# Editing a nanobody against the enamine deaminase RidA

## The starting design

The starting design is a 113-residue nanobody (VHH) modelled against the enamine deaminase RidA from Alphaproteobacteria. All structures and binding outcomes here are computed, not measured.

Target sequence: MIEHLTFSDGPKRVGPFSHAVKSDTYLFVTGQMPTLENEPSKLVSNDIRDQTHQVIKNLSTVLKKSNVPWENIIFVRIYLVNFQDFDIVNKIYETYFSKDKLPARTCIGVTGLAVGASIEIDLIAKT

Starting binder: DVQLVESGGGLVQPGGSLRLSCAASESISSDDVMAWYRQGPGEQRELVAVIFPSGTTRYADSVKGRFTISRDNAKNMVYLLMSNLRPEDTAVYYCNRDIFSPWGQGTQVTVSS

Predicted structure:
Amino acid sequence: MIEHLTFSDGPKRVGPFSHAVKSDTYLFVTGQMPTLENEPSKLVSNDIRDQTHQVIKNLSTVLKKSNVPWENIIFVRIYLVNFQDFDIVNKIYETYFSKDKLPARTCIGVTGLAVGASIEIDLIAKT
Amino acid sequence: DVQLVESGGGLVQPGGSLRLSCAASESISSDDVMAWYRQGPGEQRELVAVIFPSGTTRYADSVKGRFTISRDNAKNMVYLLMSNLRPEDTAVYYCNRDIFSPWGQGTQVTVSS
Repeated sequence: MIEHLTFSDGPKRVGPFSHAVKSDTYLFVTGQMPTLENEPSKLVSNDIRDQTHQVIKNLSTVLKKSNVPWENIIFVRIYLVNFQDFDIVNKIYETYFSKDKLPARTCIGVTGLAVGASIEIDLIAKT
Repeated sequence: DVQLVESGGGLVQPGGSLRLSCAASESISSDDVMAWYRQGPGEQRELVAVIFPSGTTRYADSVKGRFTISRDNAKNMVYLLMSNLRPEDTAVYYCNRDIFSPWGQGTQVTVSS
């Protein structure tokens, strides 16, 4: 069974996508920008550290609304406009996970992200 | 794990002010986000204020213009300055570091009406 999840009180969607898609025991979460909850075109700030925290917060909101625990994340993809940010992003990212439950991960550099963001993250979790 | 201890609560009249303190048992990284939450009688815990590594701050609409979050990394302290307090601000206030940190005991703020 495939369920397309959208939440009226979730991070505002500005394009043709769901907040998440549930397929049997897997949840596929749409990539999140470091935007403010009610202002989908406004970044929290231009600082990469602030953006990393905010994008994680936005992912957490989608997981909570989907009734999926944070610890059920199995795969994470990180997209960076400036790959020199890799080390500071990793430093912040690791504070959100237990060392014995780290998800699989891909982190790559890209030429650009929506909203002028410096970071985007999507993930897959088990329901 | 960093232990966070809230203090500075008390009984105050409407219109009054309080400063809450959050002491960390060890250094708070300058790269951490820090926040204050509150839980009123029979209510869900809600975010009140957040301070980001850059110094950027965000506030719940109900407290904008009245509350100020700040941090002093050298002293491992986070503060919440509350002004023009209202009976609706009565709650236990909690300081927290991230979405997985355990909650402390909190500090009670009571605004008598």

Numbering is sequential along each chain and follows no antibody scheme. The binder sits across the target helix carrying Arg49, Asp50 and His53. In CDR1, Asp31 pairs with target Arg49 and Lys91. CDR2 gathers around target Asp50, while CDR3 rests on target Trp70 and Tyr96. Each design is made from the best so far, called the reference, and compared with it.

## S54G

Binder Ser54 lies against target Asp47 and hydrogen-bonds to Asp50 through both side chain and backbone. Within the binder, S54G decreases predicted affinity. Glycine keeps only the backbone bond, so the serine side chain probably helps anchor CDR2.

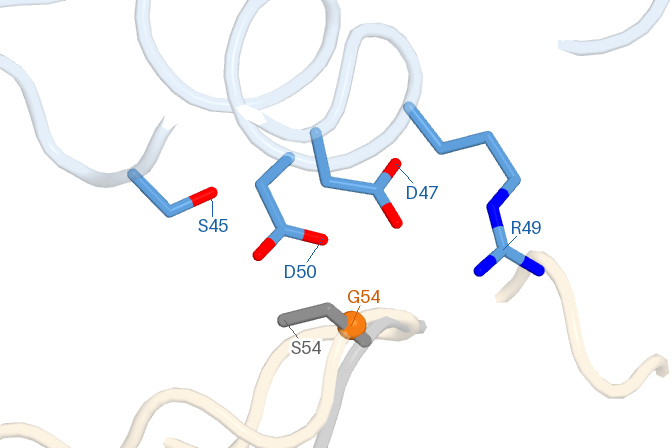
S54G near target Asp47 and Asp50, with the old side chain gray, the new one orange and target residues blue. These views use one predicted model apiece and draw its polar contacts as dashes; some don't hold up in repeat predictions, and the text doesn't count them.

## S54G and T56P

S54G is now paired with an edit at binder Thr56, which also hydrogen-bonds to target Asp50. If you make both, predicted binding goes down sharply. Pro56 only grazes target Val44, Ser45 and Asp50. The drop exceeds that of S54G alone, plausibly because the carboxylate loses another donor and proline constrains the loop.

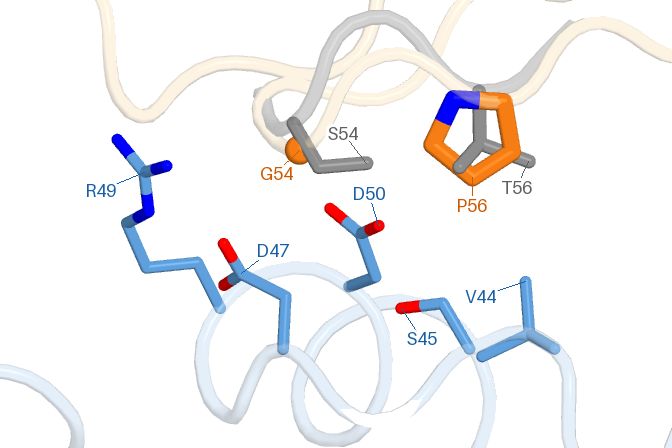
S54G and T56P near target Val44, Ser45 and Asp50.

## F52L and F100Q

Binder Phe52 covers target Val44, Asp50 and His53, and binder Phe100 rests on Trp70 and Tyr96. Against the reference, this pair is predicted to leave a poorer binder. Leu52 reaches only Asp50, while Gln100 keeps Tyr96 and trades Trp70 for a hydrogen bond to Thr95. Lost coverage at 52 may be the cost, but neither edit is isolated.

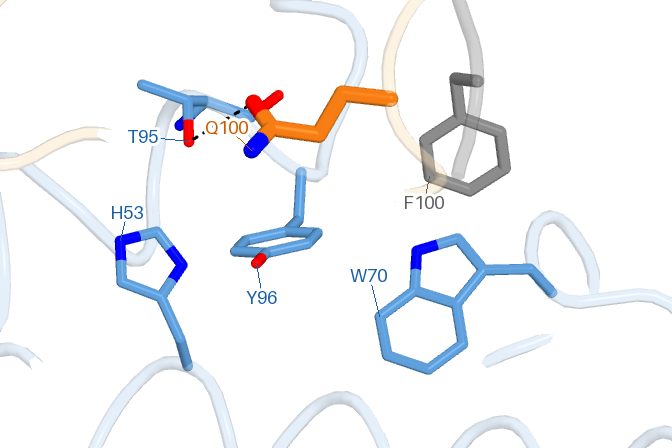
F100Q near target Trp70, Thr95 and Tyr96.

## F52Y and S54N

These edits alter the binder's Phe52 ring and Ser54 hydroxyl, both touching target Asp50. Together they greatly decrease predicted affinity. The model finds no reliable placement, so contacts cannot explain the result. Both new side chains are larger and may crowd the site.

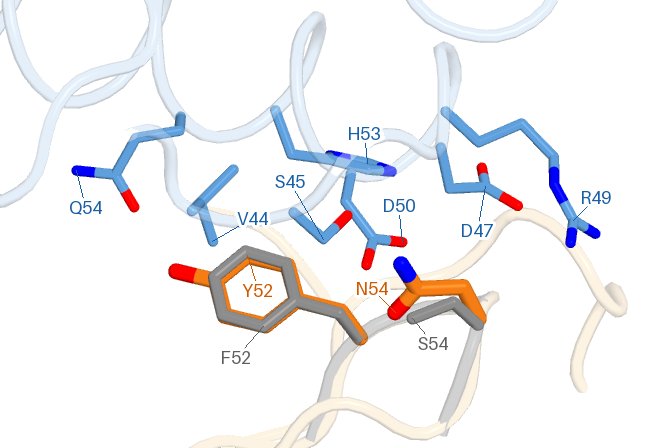
F52Y and S54N overlaid on the reference pose, near target Val44, Asp50 and His53.

## S54E

Binder Ser54 sits by two target acids, Asp47 and Asp50. If you make it glutamate, computed binding falls steeply. The pose is uncertain, though a longer side chain and a third negative charge seem ill suited here.

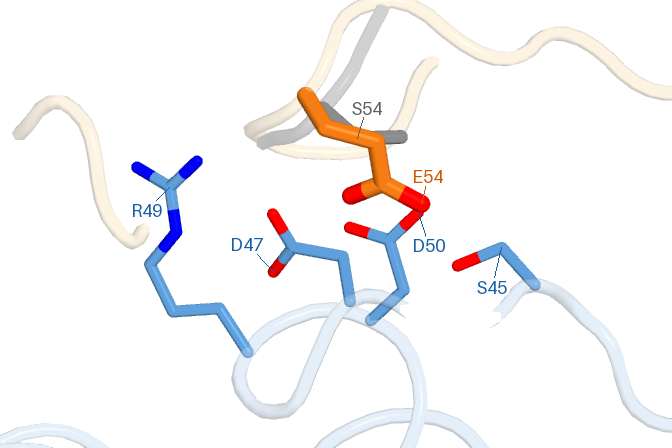
S54E overlaid on the reference pose, near target Asp47 and Asp50.

## S54K

Lysine replaces binder Ser54 beside the same target acids. The edit is predicted to leave a much poorer binder, again without a dependable pose. Since both charges fare badly, the position probably needs serine's size and hydrogen-bond geometry.

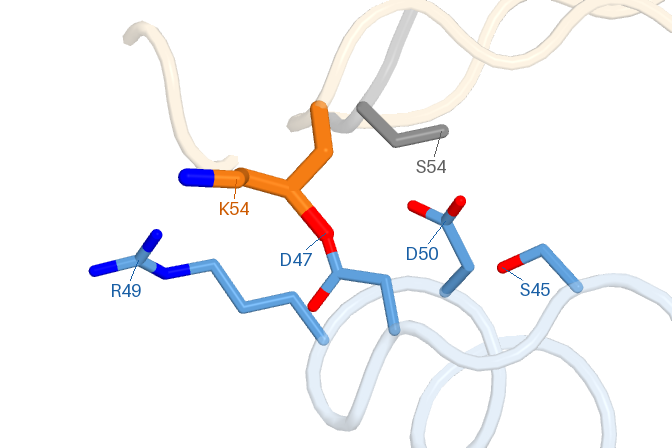
S54K near target Asp47 and Asp50.

## D31Y

Binder Asp31 forms salt bridges with target Arg49 and Lys91, touches Ile88, and bonds through its backbone to His53. D31Y does not appreciably alter predicted affinity. Tyrosine keeps the backbone bond and lies against Arg49, Ile88, Lys91 and Ile92, so packing may offset the lost salt bridges. The reference keeps Asp31.

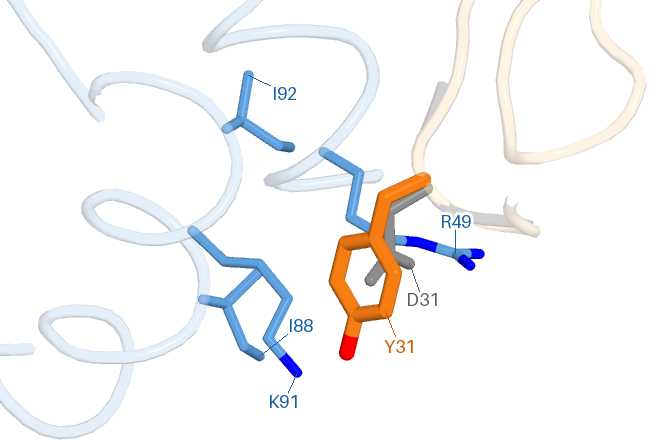
D31Y near target Arg49, Ile88, Lys91 and Ile92.

## V33A

Binder Val33 leans on target His53. If you make V33A, predicted binding goes up. Alanine still touches His53, and binder Asp31 gains contact with target Ile92, suggesting that the smaller side chain lets CDR1 settle closer. This design becomes the reference.

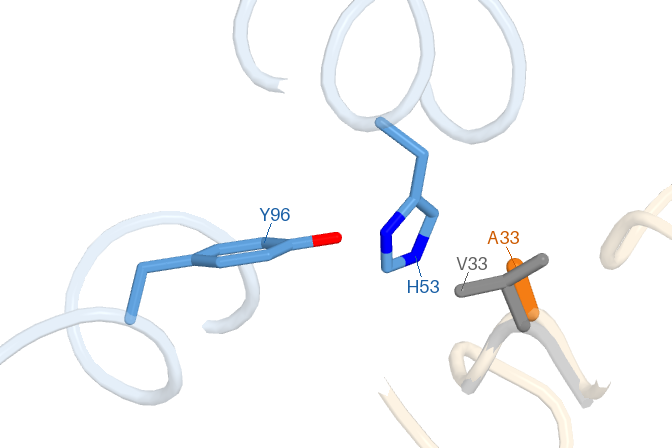
V33A near target His53 and Tyr96.

## I99F and F100K

In this reference, binder Ile99 only brushes target Ser60 and Tyr96, while binder Phe100 rests on Trp70 and Tyr96. The pair is predicted to leave a better binder. Phe99 lies against target Lys57, and Lys100 keeps Tyr96 while hydrogen-bonding to the Thr95 backbone.

Elsewhere, binder Asp98 gains target His53 and a backbone bond to Tyr96, and binder Thr56 reaches Ser45. Binder Asp31 loses packing with Arg49 and Ile88. CDR3 seems better seated, though the credit cannot be divided. Both edits carry forward.

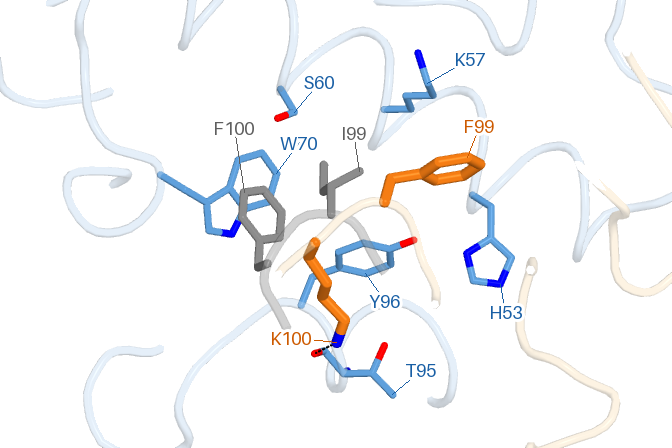
I99F and F100K near target Lys57, Trp70, Thr95 and Tyr96.

## F52I

Binder Phe52 still spans target Val44, Asp50 and His53. F52I greatly decreases predicted affinity and leaves the pose unresolved. Isoleucine is also hydrophobic, so the site probably depends on the ring's flat shape and reach.

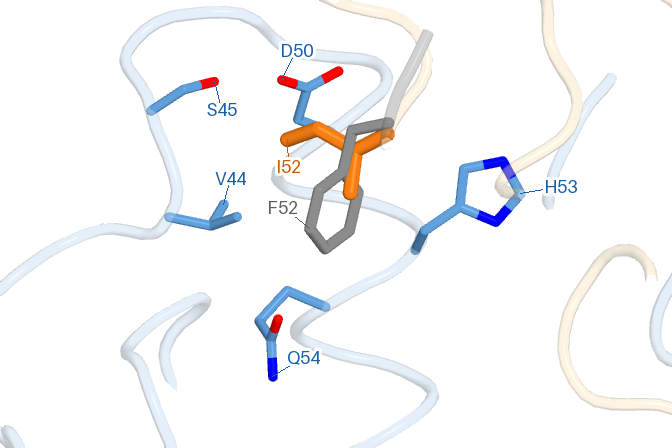
F52I overlaid on the reference pose, near target Val44, Asp50 and His53.

## D31F and D98P

Binder Asp31 pairs with target Arg49 and Lys91, while binder Asp98 touches His53 and bonds through its backbone to Tyr96. If you make both edits, modelled binding goes down. Phe31 packs much as tyrosine did, but Pro98 scarcely reaches Tyr96. Binder Phe99 shifts from target Lys57 to Ile56 and Ser60, and binder Lys100 loses Tyr96. Given the neutral D31Y result, proline disturbing CDR3 is the likelier cause, though it is not tested alone.

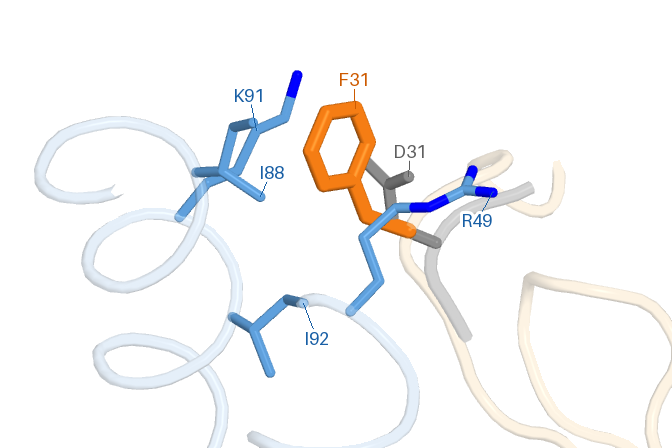
D31F near target Arg49, Ile88, Lys91 and Ile92.

## P53D and K100G

Binder Pro53 nestles against target Arg49, Asp50 and His53, and binder Lys100 holds Thr95 and Tyr96. This pair is predicted to leave a far poorer binder. The nanobody adopts another pose, with its Asp53 pairing with target Lys101 but close to the like-charged Glu71, and its Gly100 backbone bonding to Lys64. Removing two anchors together may undo the original fit.

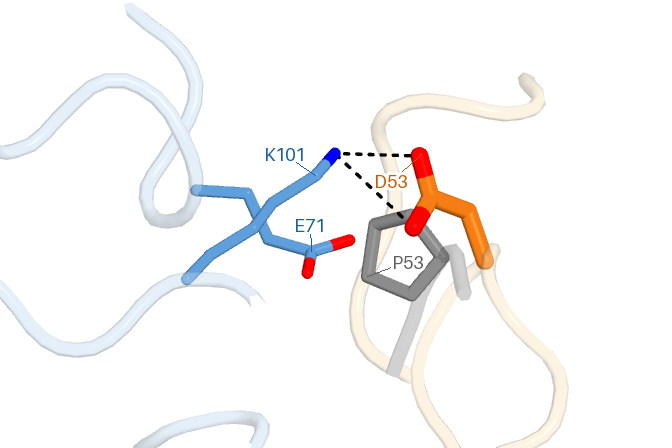
P53D near target Glu71 and Lys101, with the old binder overlaid on the new pose.

## F52R and P53Y

Binder Phe52 and Pro53 together cover target Val44, Arg49, Asp50 and His53. Replacing both sharply decreases predicted affinity. No trustworthy pose emerges, so crowding of the helix by arginine and tyrosine is only a guess.

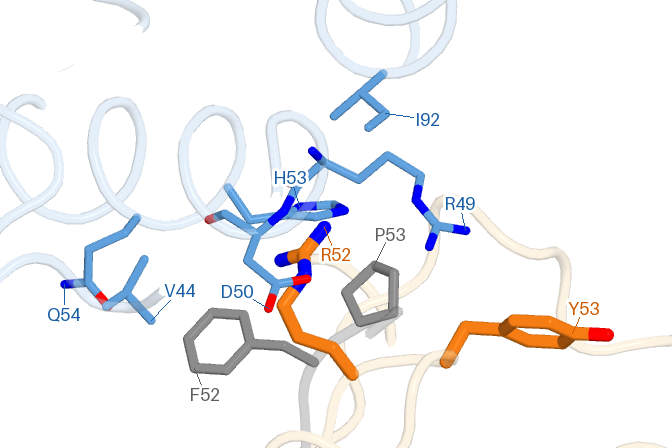
F52R and P53Y overlaid on the reference pose, near target Arg49, Asp50 and His53.

## A33T and P53S

Binder Ala33 and Pro53 both touch target His53. If you make these edits, predicted binding drops a long way. Thr33 retains His53, but binder Ser53 and Phe52 lose it, with serine touching Arg49 and backbone-bonding to Asp50. Renewed branching at 33, a more flexible CDR2, or both may loosen the fit.

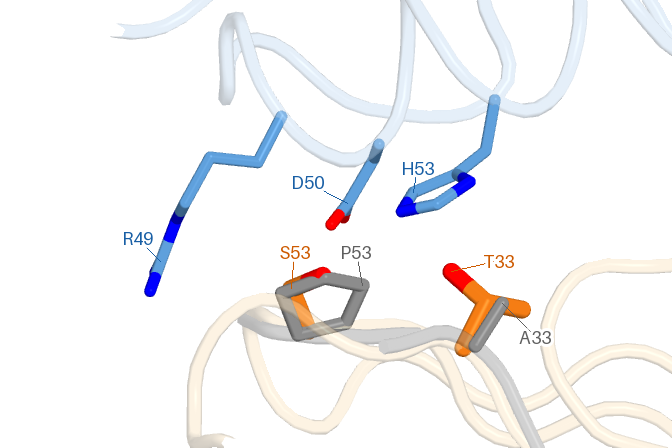
A33T and P53S near target Arg49, Asp50 and His53.

## R58Q and D98N

Binder Arg58 touches target Leu36 and here bonds to the Val44 backbone. Binder Asp98 contacts target His53 and Tyr96. Against the reference, the pair is predicted to bind better. Gln58 keeps only Leu36, while Asn98 stays on Tyr96, exchanging the backbone bond and His53 contact for a hydrogen bond to Thr95. Binder Asp31 regains target Ile88. Neutral amides may suit these uncharged partners, though neither edit is isolated. Both join the reference.

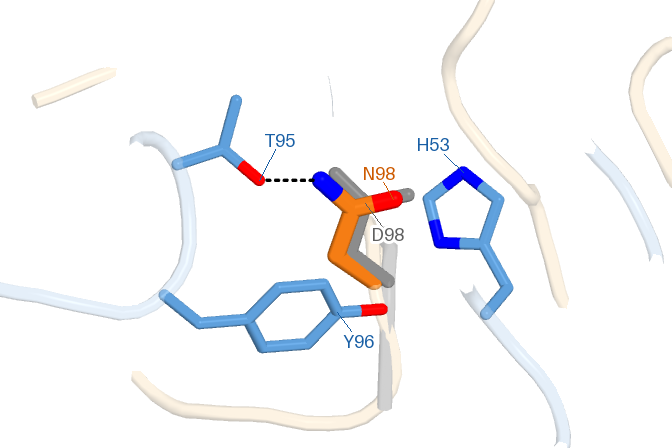
D98N near target His53, Thr95 and Tyr96.

## A33Y and Q58T

Binder Ala33 touches target His53, and binder Gln58 touches Leu36. These edits decrease predicted affinity. Tyr33 adds target Lys57, and binder Phe52 and Phe99 gain contacts too, but Thr58 hardly reaches Leu36. Bulk at 33 or lost reach at 58 may outweigh the additions.

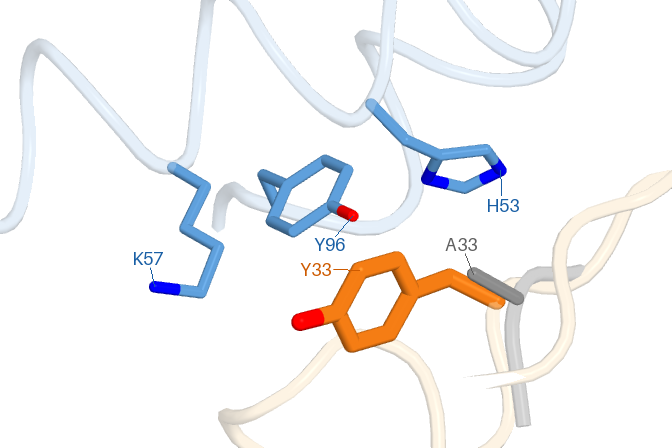
A33Y near target His53, Lys57 and Tyr96.

## S29W and S30A

Binder Ser29 and Ser30 only skim target Lys91 and Arg49, respectively. If you make both edits, predicted binding essentially stays put. Trp29 lies against Lys91 and Ala30 remains peripheral, suggesting that this edge contributes little. Neither edit is kept.

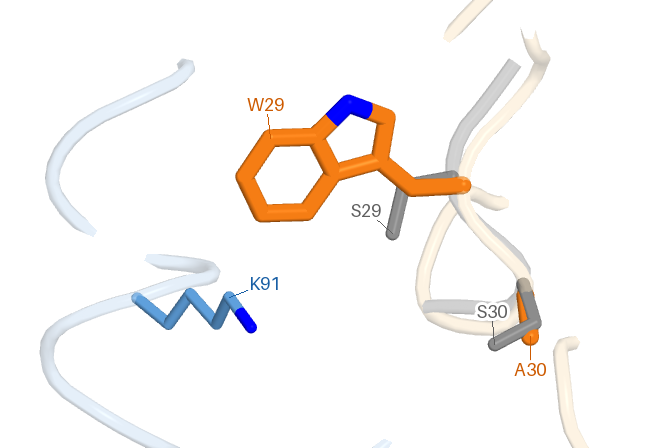
S29W and S30A near target Lys91.

## The best design

The best design overall carries V33A, R58Q, D98N, I99F and F100K. It is predicted to bind far better than the start, with a confidently modelled interface.

Final binder: DVQLVESGGGLVQPGGSLRLSCAASESISSDDAMAWYRQGPGEQRELVAVIFPSGTTQYADSVKGRFTISRDNAKNMVYLLMSNLRPEDTAVYYCNRNFKSPWGQGTQVTVSS

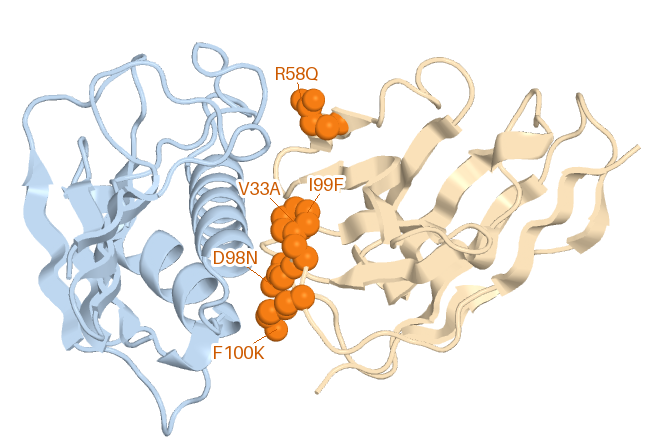
The final complex, with the target pale blue, the binder pale orange and side chains that differ from the start as orange spheres.

## What this target wants

The predictions favor a close fit around target Asp50 and His53. On the binder, that means a flat ring at Phe52, a compact, rigid Pro53, small hydroxyl donors at Ser54 and Thr56, and little bulk at Ala33. Position 31 accepts either aspartate's salt bridges or tyrosine's packing, and positions 29 and 30 appear permissive.

In CDR3, they favor an aromatic Phe99 against target Lys57, with Asn98 and Lys100 hydrogen-bonding to target Thr95 and resting on Tyr96. Binder Gln58 is long enough to reach target Leu36. These four preferences come from paired edits and are individually less certain.

The predictions argue against glycine or long charged side chains at binder position 54 and against replacing Phe52. More tentatively, they disfavor replacing Pro53, enlarging Ala33, or putting proline at 56 or 98.